Client: What is the target, and where does the binder sit on it?

Consultant: It is a GAF domain-containing protein from Pseudomonadota, possibly one domain of a longer chain. The site is largely helical, combining the N-terminal region with a stretch nearer the C-terminus. All structures and binding outcomes here are computed, with nothing measured experimentally.

Client: Here is the target sequence: MTANALLLNALLPLVAELSSQLPETERYRRLLAALRTVLPADAAALLRCERGADGSDWLRPLAIDGLSPDTLGRRFRLREHPRFAALLAAGQALRFPSDSPLPDPYDGLVAHHSGAPLPVHDCMGCVLQVDGQPWGLLTLDALQPGSFAGDAPLAALQAFSNLAAATVATAARLRQLEQSVHNERQRAEHFRRHAPLAAPRLLVHSSAMRA

Our first template, a 94-residue minibinder, is: DDDDDDIMEKIIKVFVKELRDFIEDVIRRFKEYYDEDDEEFRRVFKILKRLENLLEYALDNGDYRSFLDYLEDLEDSDEFARLLRYLRRFRRRR

Modelled complex:
Amino acid sequence: MTANALLLNALLPLVAELSSQLPETERYRRLLAALRTVLPADAAALLRCERGADGSDWLRPLAIDGLSPDTLGRRFRLREHPRFAALLAAGQALRFPSDSPLPDPYDGLVAHHSGAPLPVHDCMGCVLQVDGQPWGLLTLDALQPGSFAGDAPLAALQAFSNLAAATVATAARLRQLEQSVHNERQRAEHFRRHAPLAAPRLLVHSSAMRA
Amino acid sequence: DDDDDDIMEKIIKVFVKELRDFIEDVIRRFKEYYDEDDEEFRRVFKILKRLENLLEYALDNGDYRSFLDYLEDLEDSDEFARLLRYLRRFRRRR
Repeated sequence: MTANALLLNALLPLVAELSSQLPETERYRRLLAALRTVLPADAAALLRCERGADGSDWLRPLAIDGLSPDTLGRRFRLREHPRFAALLAAGQALRFPSDSPLPDPYDGLVAHHSGAPLPVHDCMGCVLQVDGQPWGLLTLDALQPGSFAGDAPLAALQAFSNLAAATVATAARLRQLEQSVHNERQRAEHFRRHAPLAAPRLLVHSSAMRA
Repeated sequence: DDDDDDIMEKIIKVFVKELRDFIEDVIRRFKEYYDEDDEEFRRVFKILKRLENLLEYALDNGDYRSFLDYLEDLEDSDEFARLLRYLRRFRRRR
């Protein structure tokens, strides 16, 4: 109804489709660069929620900015990182100011402080929900305490995270449609190859397409 | 609230810039595979160039009306669905 809502509805399918034309790592790197344009920070990360074979919950970095490069090779067990757990539980943007009692999962991983304990700093993050389920997290760290003070940084992070999640959701739907069309073409090709000469033609069954 | 609207406008501008950058990247890739004899390729290329130009205007002027009007025209004519379908096929060619 609003001009902003109309613009967003028009943008999302294009952003989702065009971003999928790029390698996955470049897509997520650009997302973080865009985030840091809106919210200056010393470090940023996008993490994906994953479930291990044993049922354990993990967060795997998909993209980082301002963190040690070896961060991309790590996985963070949710049970060991209370800040990540709080973000998932809250379902909204949260700030962890310098006096937060919860340990920062990136201790020793912020660039220019690699291998050293983090000094007093400021942090915030937000869950990205897709179809009502946690998909991942966006996080920001700033080495200056108070960098995220006030309501504006959290509101900006929440709004950005909602749009990022909508982009991910739209991209996921487009990929599902693409796979369903591919599967129907393969089924049709297999049936055509094996169809009896006298048999009536069968319509391609669309039940392989899932929303 | 006026503060929330200002924040949303800043974030939308960032997403519009990303969209323009994505379109530029796709156009560059199209030029690598350019085929003047492929009518569908030419139509999609023209649409992408038009979108790029409209987004540049919108970013320069803070005015998205022409961009939105063009998208509505594309949706009304089924050209939007054709664009998305072509882009999905083009991605697979890699």

What does Phe80His do, in the binder's fourth helix?

Consultant: It is predicted to diminish binding. Phe80 rests against the target's Pro13 and Leu14, and with histidine no reliable complex emerges. A smaller, more polar ring probably suits that nonpolar patch less well. The template stays.

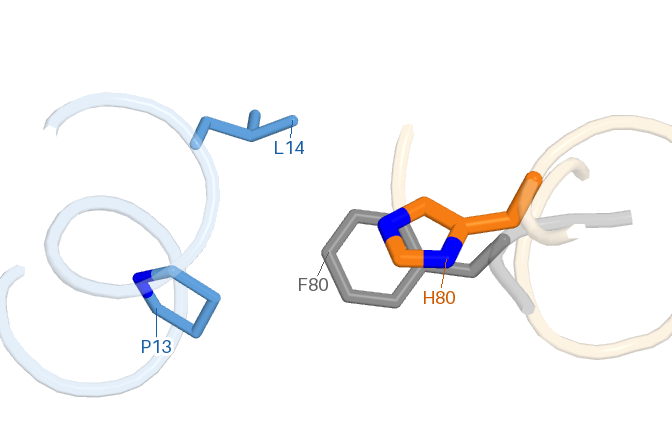
Phe80His beside the target's Pro13 and Leu14, with the old side chain gray, the new one orange and target residues blue. Dashes in these pictures mark polar contacts in a single prediction; the discussion ignores those that don't recur across predictions.

Client: And Phe15Ile, in the first helix?

Consultant: Expect that to hurt. The binder's Phe15 lies against the target's Phe160 and Leu163, whereas the mutant has no dependable placement. Isoleucine is hydrophobic too, so the ring's reach and flat shape seem to matter. Phe15 stays.

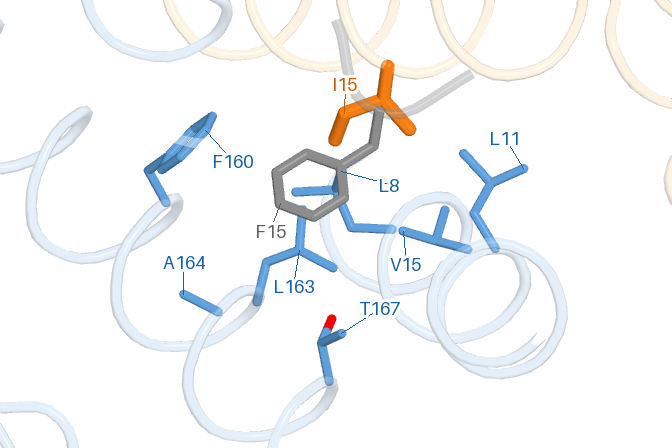
Phe15Ile with the target's Leu11, Phe160 and Leu163.

Client: What about Ile23Phe, further along that helix?

Consultant: It is predicted to diminish binding sharply, and is dropped. Ile23 touches the target's Leu18. The mutant's position is too uncertain to read contacts from, but a rigid ring may not fit where the compact isoleucine does.

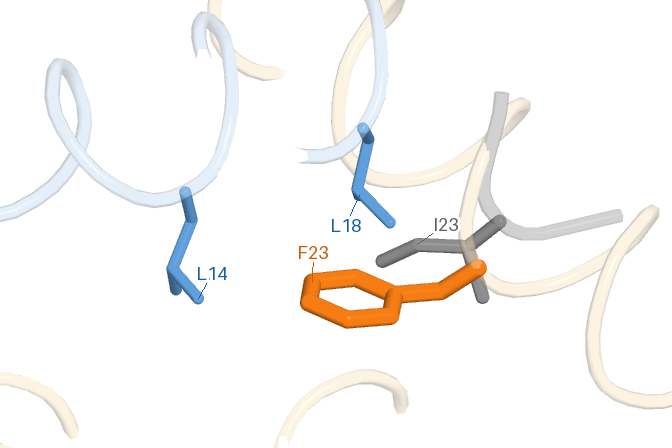
Ile23Phe near the target's Leu14 and Leu18.

Client: How does Phe15Gln+Tyr64Leu fare?

Consultant: The pair is expected to hurt badly, so the template holds. It removes the ring facing the target's Phe160 and Leu163, along with the third-helix ring on its Leu7, and leaves no convincing complex. Polar glutamine seems a poor match for that oily patch, though either mutation could contribute.

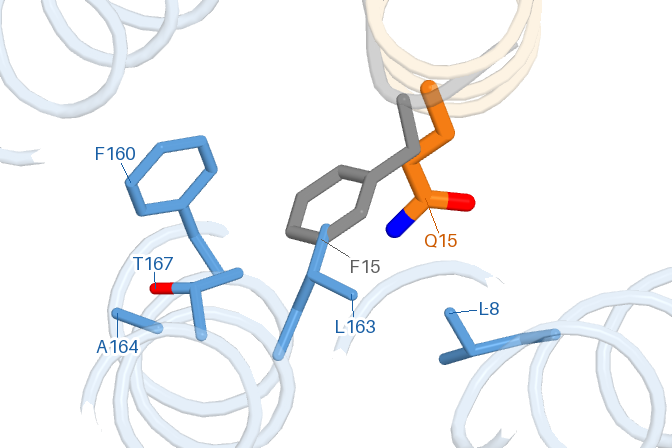
Phe15Gln, one mutation of the pair, with the target's Phe160, Leu163 and Thr167.

Client: What happens with Leu87Asn, in the fourth helix?

Consultant: The prediction is that it diminishes binding, so leucine stays. Leu87 makes a backbone hydrogen bond with the target's Gln21, and the mutant cannot be placed with confidence. That bond alone doesn't explain the result; losing nonpolar bulk or helix stability might.

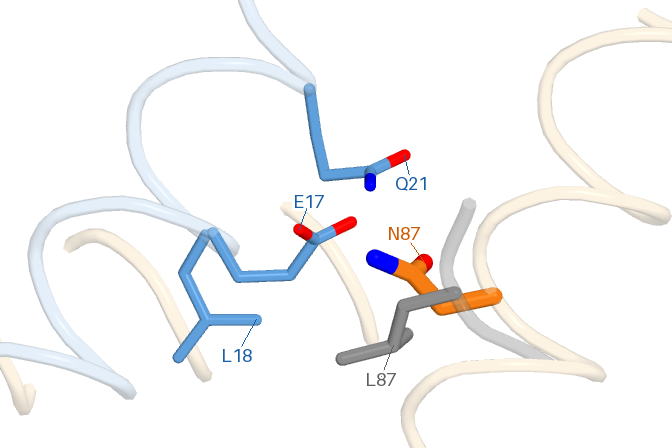
Leu87Asn, overlaid on the template's pose, with the target's Glu17, Leu18 and Gln21.

Client: And Asp25Tyr, in the first helix?

Consultant: This is predicted to boost binding, and becomes the template. Asp25 forms a salt bridge with the target's Arg30, while tyrosine lies against its Gln21 and Leu22. The binder's Glu18 and Asp21 take over pairing with Arg30, and its Leu19 gains contact with the target's Leu18. The ring apparently adds packing while neighbours satisfy the charge.

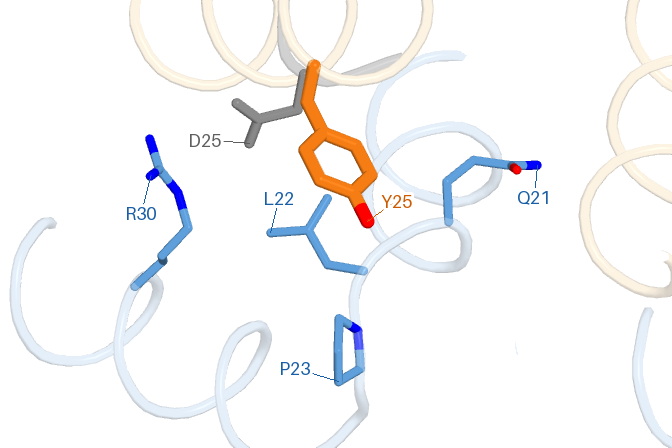
Asp25Tyr among the target's Gln21, Leu22, Pro23 and Arg30.

Client: What about Ile7Tyr+Met8Glu, near the start of that helix?

Consultant: Together they are expected to help, and both enter the template. Ile7 touches the target's Ala152 and Ala156; tyrosine keeps those and reaches Val38, Leu39 and Pro153. Glu8 retains methionine's contact with the target's Asn4 and adds a hydrogen bond. These gains seem to outweigh the binder's Lys10 losing a hydrogen bond to the Val38 backbone, and its Ile11 leaving Ala159 and Phe160. Neither mutation can be credited alone.

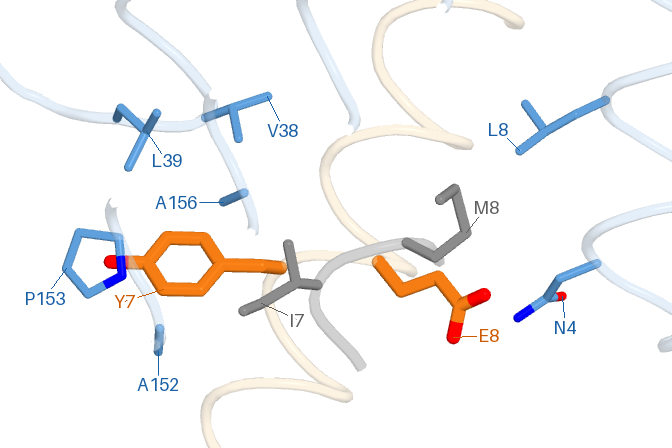
Ile7Tyr+Met8Glu with the target's Asn4, Val38, Leu39, Ala152, Pro153 and Ala156.

Client: What does Phe22Ala+Leu71Val do, in the first and third helices?

Consultant: It is predicted to boost binding, giving a new template. Phe22 covers the target's Leu18, Ser19 and Leu22, but alanine keeps only Leu18. Val71 keeps the target's Ala10 and gives up Leu14. The binder's Glu18 loses its bridge to Arg30, while its Ile11 regains Phe160. The contacts don't readily explain the gain; perhaps smaller side chains let the helices settle better.

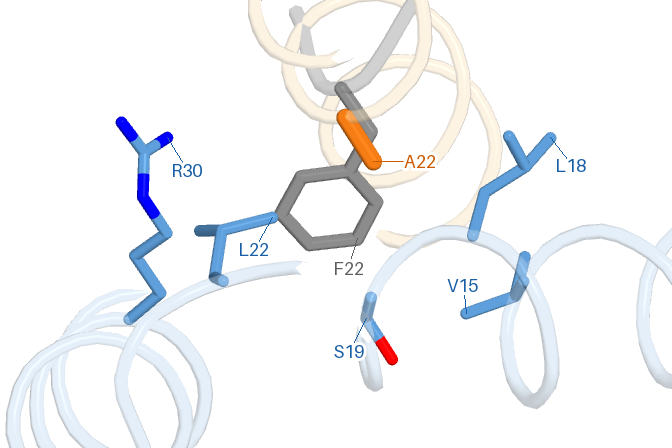
Phe22Ala, one mutation of the pair, near the target's Leu18, Ser19 and Leu22.

Client: And Ile11Thr+Tyr64Phe?

Consultant: That is expected to hurt considerably, and neither is kept. Ile11 nestles against the target's Val38, Ala156 and Phe160, whereas threonine only grazes Val38, Phe160 and Leu163. Phe64 touches the target's Leu7 as tyrosine does, and the binder's Glu8 loses its hydrogen bond to Asn4. A hydroxyl in the hydrophobic patch at position 11 is the likelier cause, though it isn't isolated.

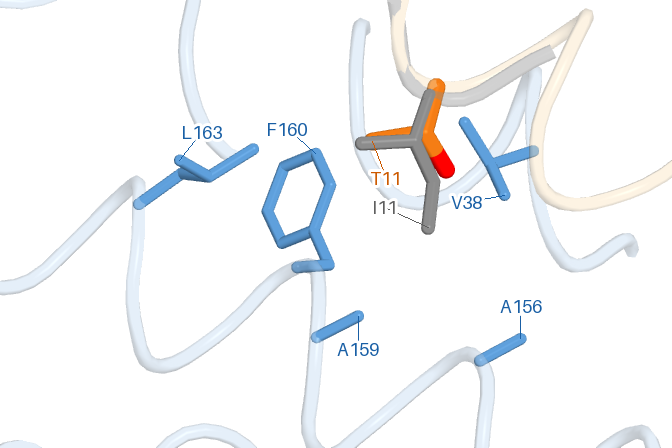
Ile11Thr, one mutation of the pair, with the target's Val38, Ala156, Phe160 and Leu163.

Client: How about Tyr7Ser+Arg91Ile?

Consultant: A steep drop in binding is predicted, so the template stands. Serine is too small to replace Tyr7's broad packing around the target's Val38 and Pro153. Arg91, in the binder's tail, touches the target's Ser20 and Gln21, hydrogen-bonds to the Ser20 backbone and bridges to Glu178; isoleucine's side chain can make neither polar link. No trustworthy complex emerges, and either loss could be responsible.

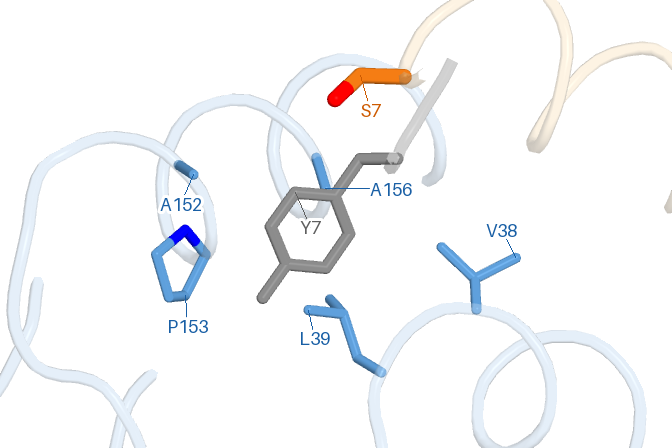
Tyr7Ser, one mutation of the pair, with the target's Val38, Leu39, Ala152, Pro153 and Ala156.

Client: What does Asp21Glu do, in the first helix?

Consultant: Predicted binding is about unchanged, and Asp21 stays. Both acids pair with the target's Arg30, so the extra length seems unimportant. Elsewhere, the binder's Arg88 switches from the target's Glu17 to Glu178, and its Arg91 gains a hydrogen bond to Ser20.

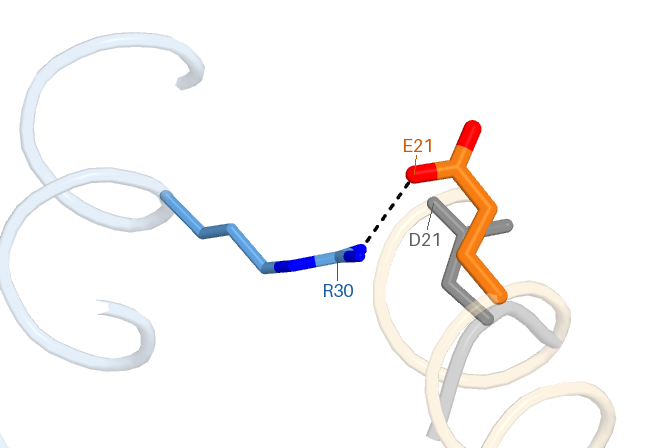
Asp21Glu beside the target's Arg30.

Client: And Ile12Leu?

Consultant: It is expected to hurt, so isoleucine remains. Both touch the target's Asn4, Leu7 and Leu8. However, the binder's Glu8 shifts its hydrogen bond from Asn4 to Thr2, its Ile11 loses Phe160, and its Val71 loses Ala10. Different branching may nudge the binder enough to loosen neighbouring contacts.

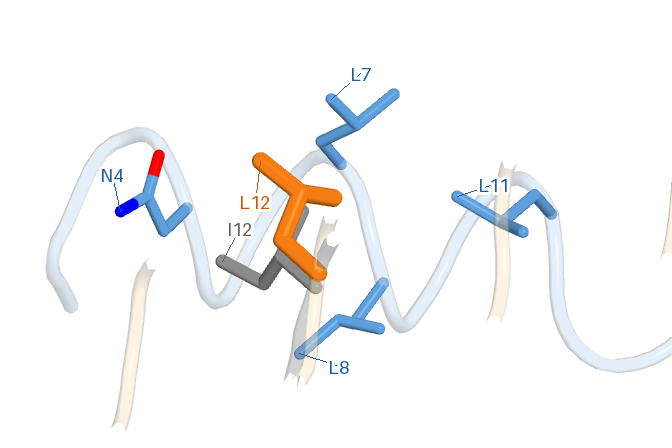
Ile12Leu with the target's Asn4, Leu7, Leu8 and Leu11.

Client: What about Leu19Lys+Leu48Phe, in the first and second helices?

Consultant: These are predicted to diminish binding greatly, and are discarded. The binder's Leu19 sits among the target's Leu11, Leu14, Val15 and Leu18, while its Leu48 only brushes Leu18. The mutant has no credible placement. Burying lysine's charge there is probably costly, although the added ring could also disturb packing.

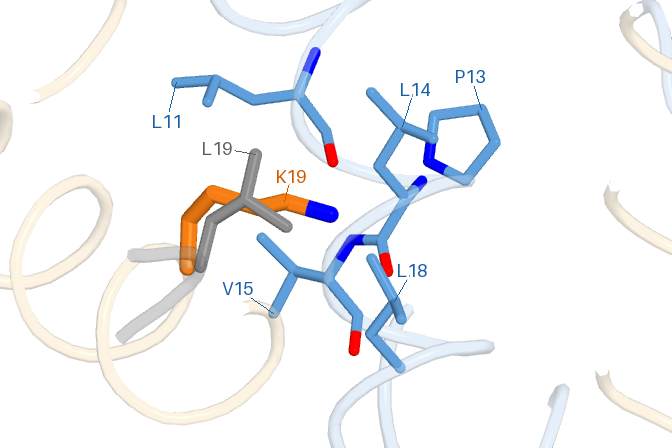
Leu19Lys, one mutation of the pair, overlaid on the template's pose near the target's Leu11, Leu14, Val15 and Leu18.

Client: How does Tyr7Ile+Ile11Val compare?

Consultant: It is expected to make little difference, so Tyr7 and Ile11 stay. Ile7 gives up the target's Val38, Leu39 and Pro153, touching Ala152, Ala155 and Ala156. Val11 keeps Phe160 and trades Val38 and Ala156 for Ala159. Neighbouring contacts shift both ways: the binder's Phe15 gains Ala164, for example, while its Asp21 loses Arg30. This region seems to accept more than one hydrophobic arrangement.

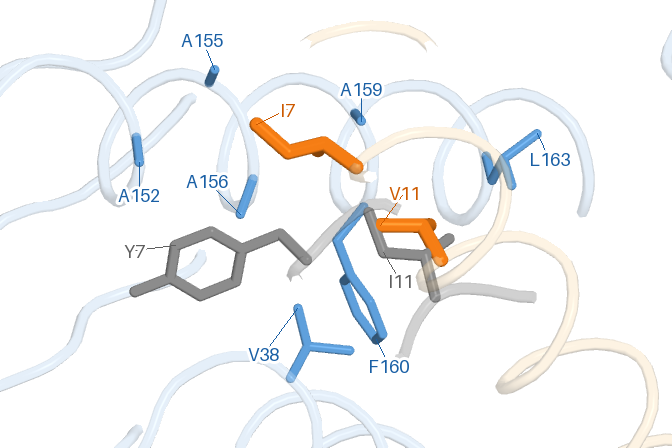
Tyr7Ile+Ile11Val with the target's Val38, Ala152, Ala156, Ala159 and Phe160.

Client: And Phe80Tyr?

Consultant: It is predicted to boost binding, and joins the template. Tyrosine keeps phenylalanine's contact with the target's Leu14 but loses Pro13. The binder's Arg91 gains a bridge to Glu17, yet its Asp21 loses Arg30 and its Arg28 approaches that like charge. These mixed changes leave the gain unexplained. Given the histidine result, a six-membered ring may be what suits this position.

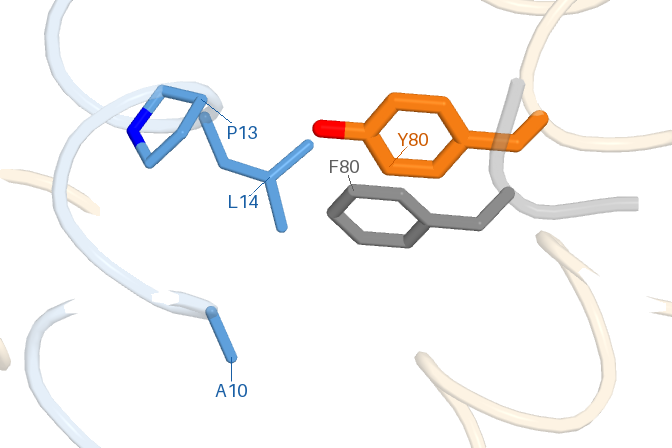
Phe80Tyr with the target's Ala10, Pro13 and Leu14.

Client: Which design comes out best overall?

Consultant: The one carrying Ile7Tyr+Met8Glu+Phe22Ala+Asp25Tyr+Leu71Val+Phe80Tyr. It has a confidently modelled interface and is predicted to bind far better than the starting design.

Its sequence is: DDDDDDYEEKIIKVFVKELRDAIEYVIRRFKEYYDEDDEEFRRVFKILKRLENLLEYALDNGDYRSFLDYVEDLEDSDEYARLLRYLRRFRRRR

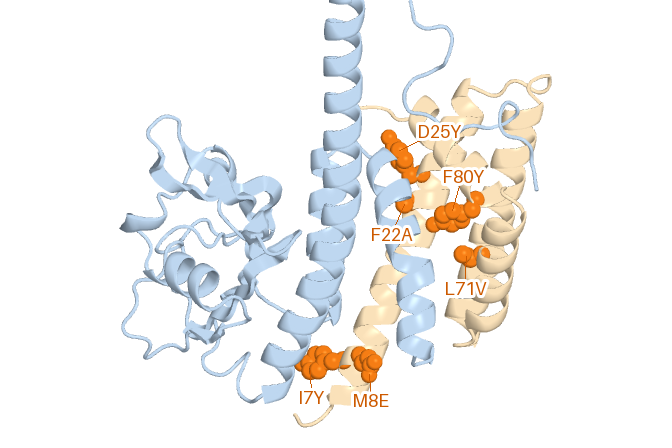
The final complex, with the target pale blue, the binder pale orange and side chains that differ from the start as orange spheres.

Client: So what does this target want from a binder?

Consultant: The predictions favor a hydrophobic face along the binder's first helix. That means tyrosine or isoleucine at position 7, isoleucine or valine at 11, and phenylalanine at 15, covering the target's surface from Ala152 to Leu163. The binder's Ile12, Leu19 and Ile23 meet the target's leucine-rich N-terminal helix, with Tyr25 reaching its Leu22. Small residues at binder positions 22 and 71 are favored as a pair.

From the fourth helix, the predictions favor tyrosine at 80 against the target's Leu14, and leucine at 87. Around the edge, the binder's Glu8 hydrogen-bonds to Asn4, and its Arg88 and Arg91 meet the target's acidic residues, while a bridge to Arg30 appears dispensable.

They argue against histidine at 80 and asparagine at 87 and, from paired mutations only, against polar or charged side chains at 7, 11, 15 and 19. Shape counts too: leucine at 12, isoleucine at 15 and phenylalanine at 23 are all hydrophobic, yet each is expected to hurt.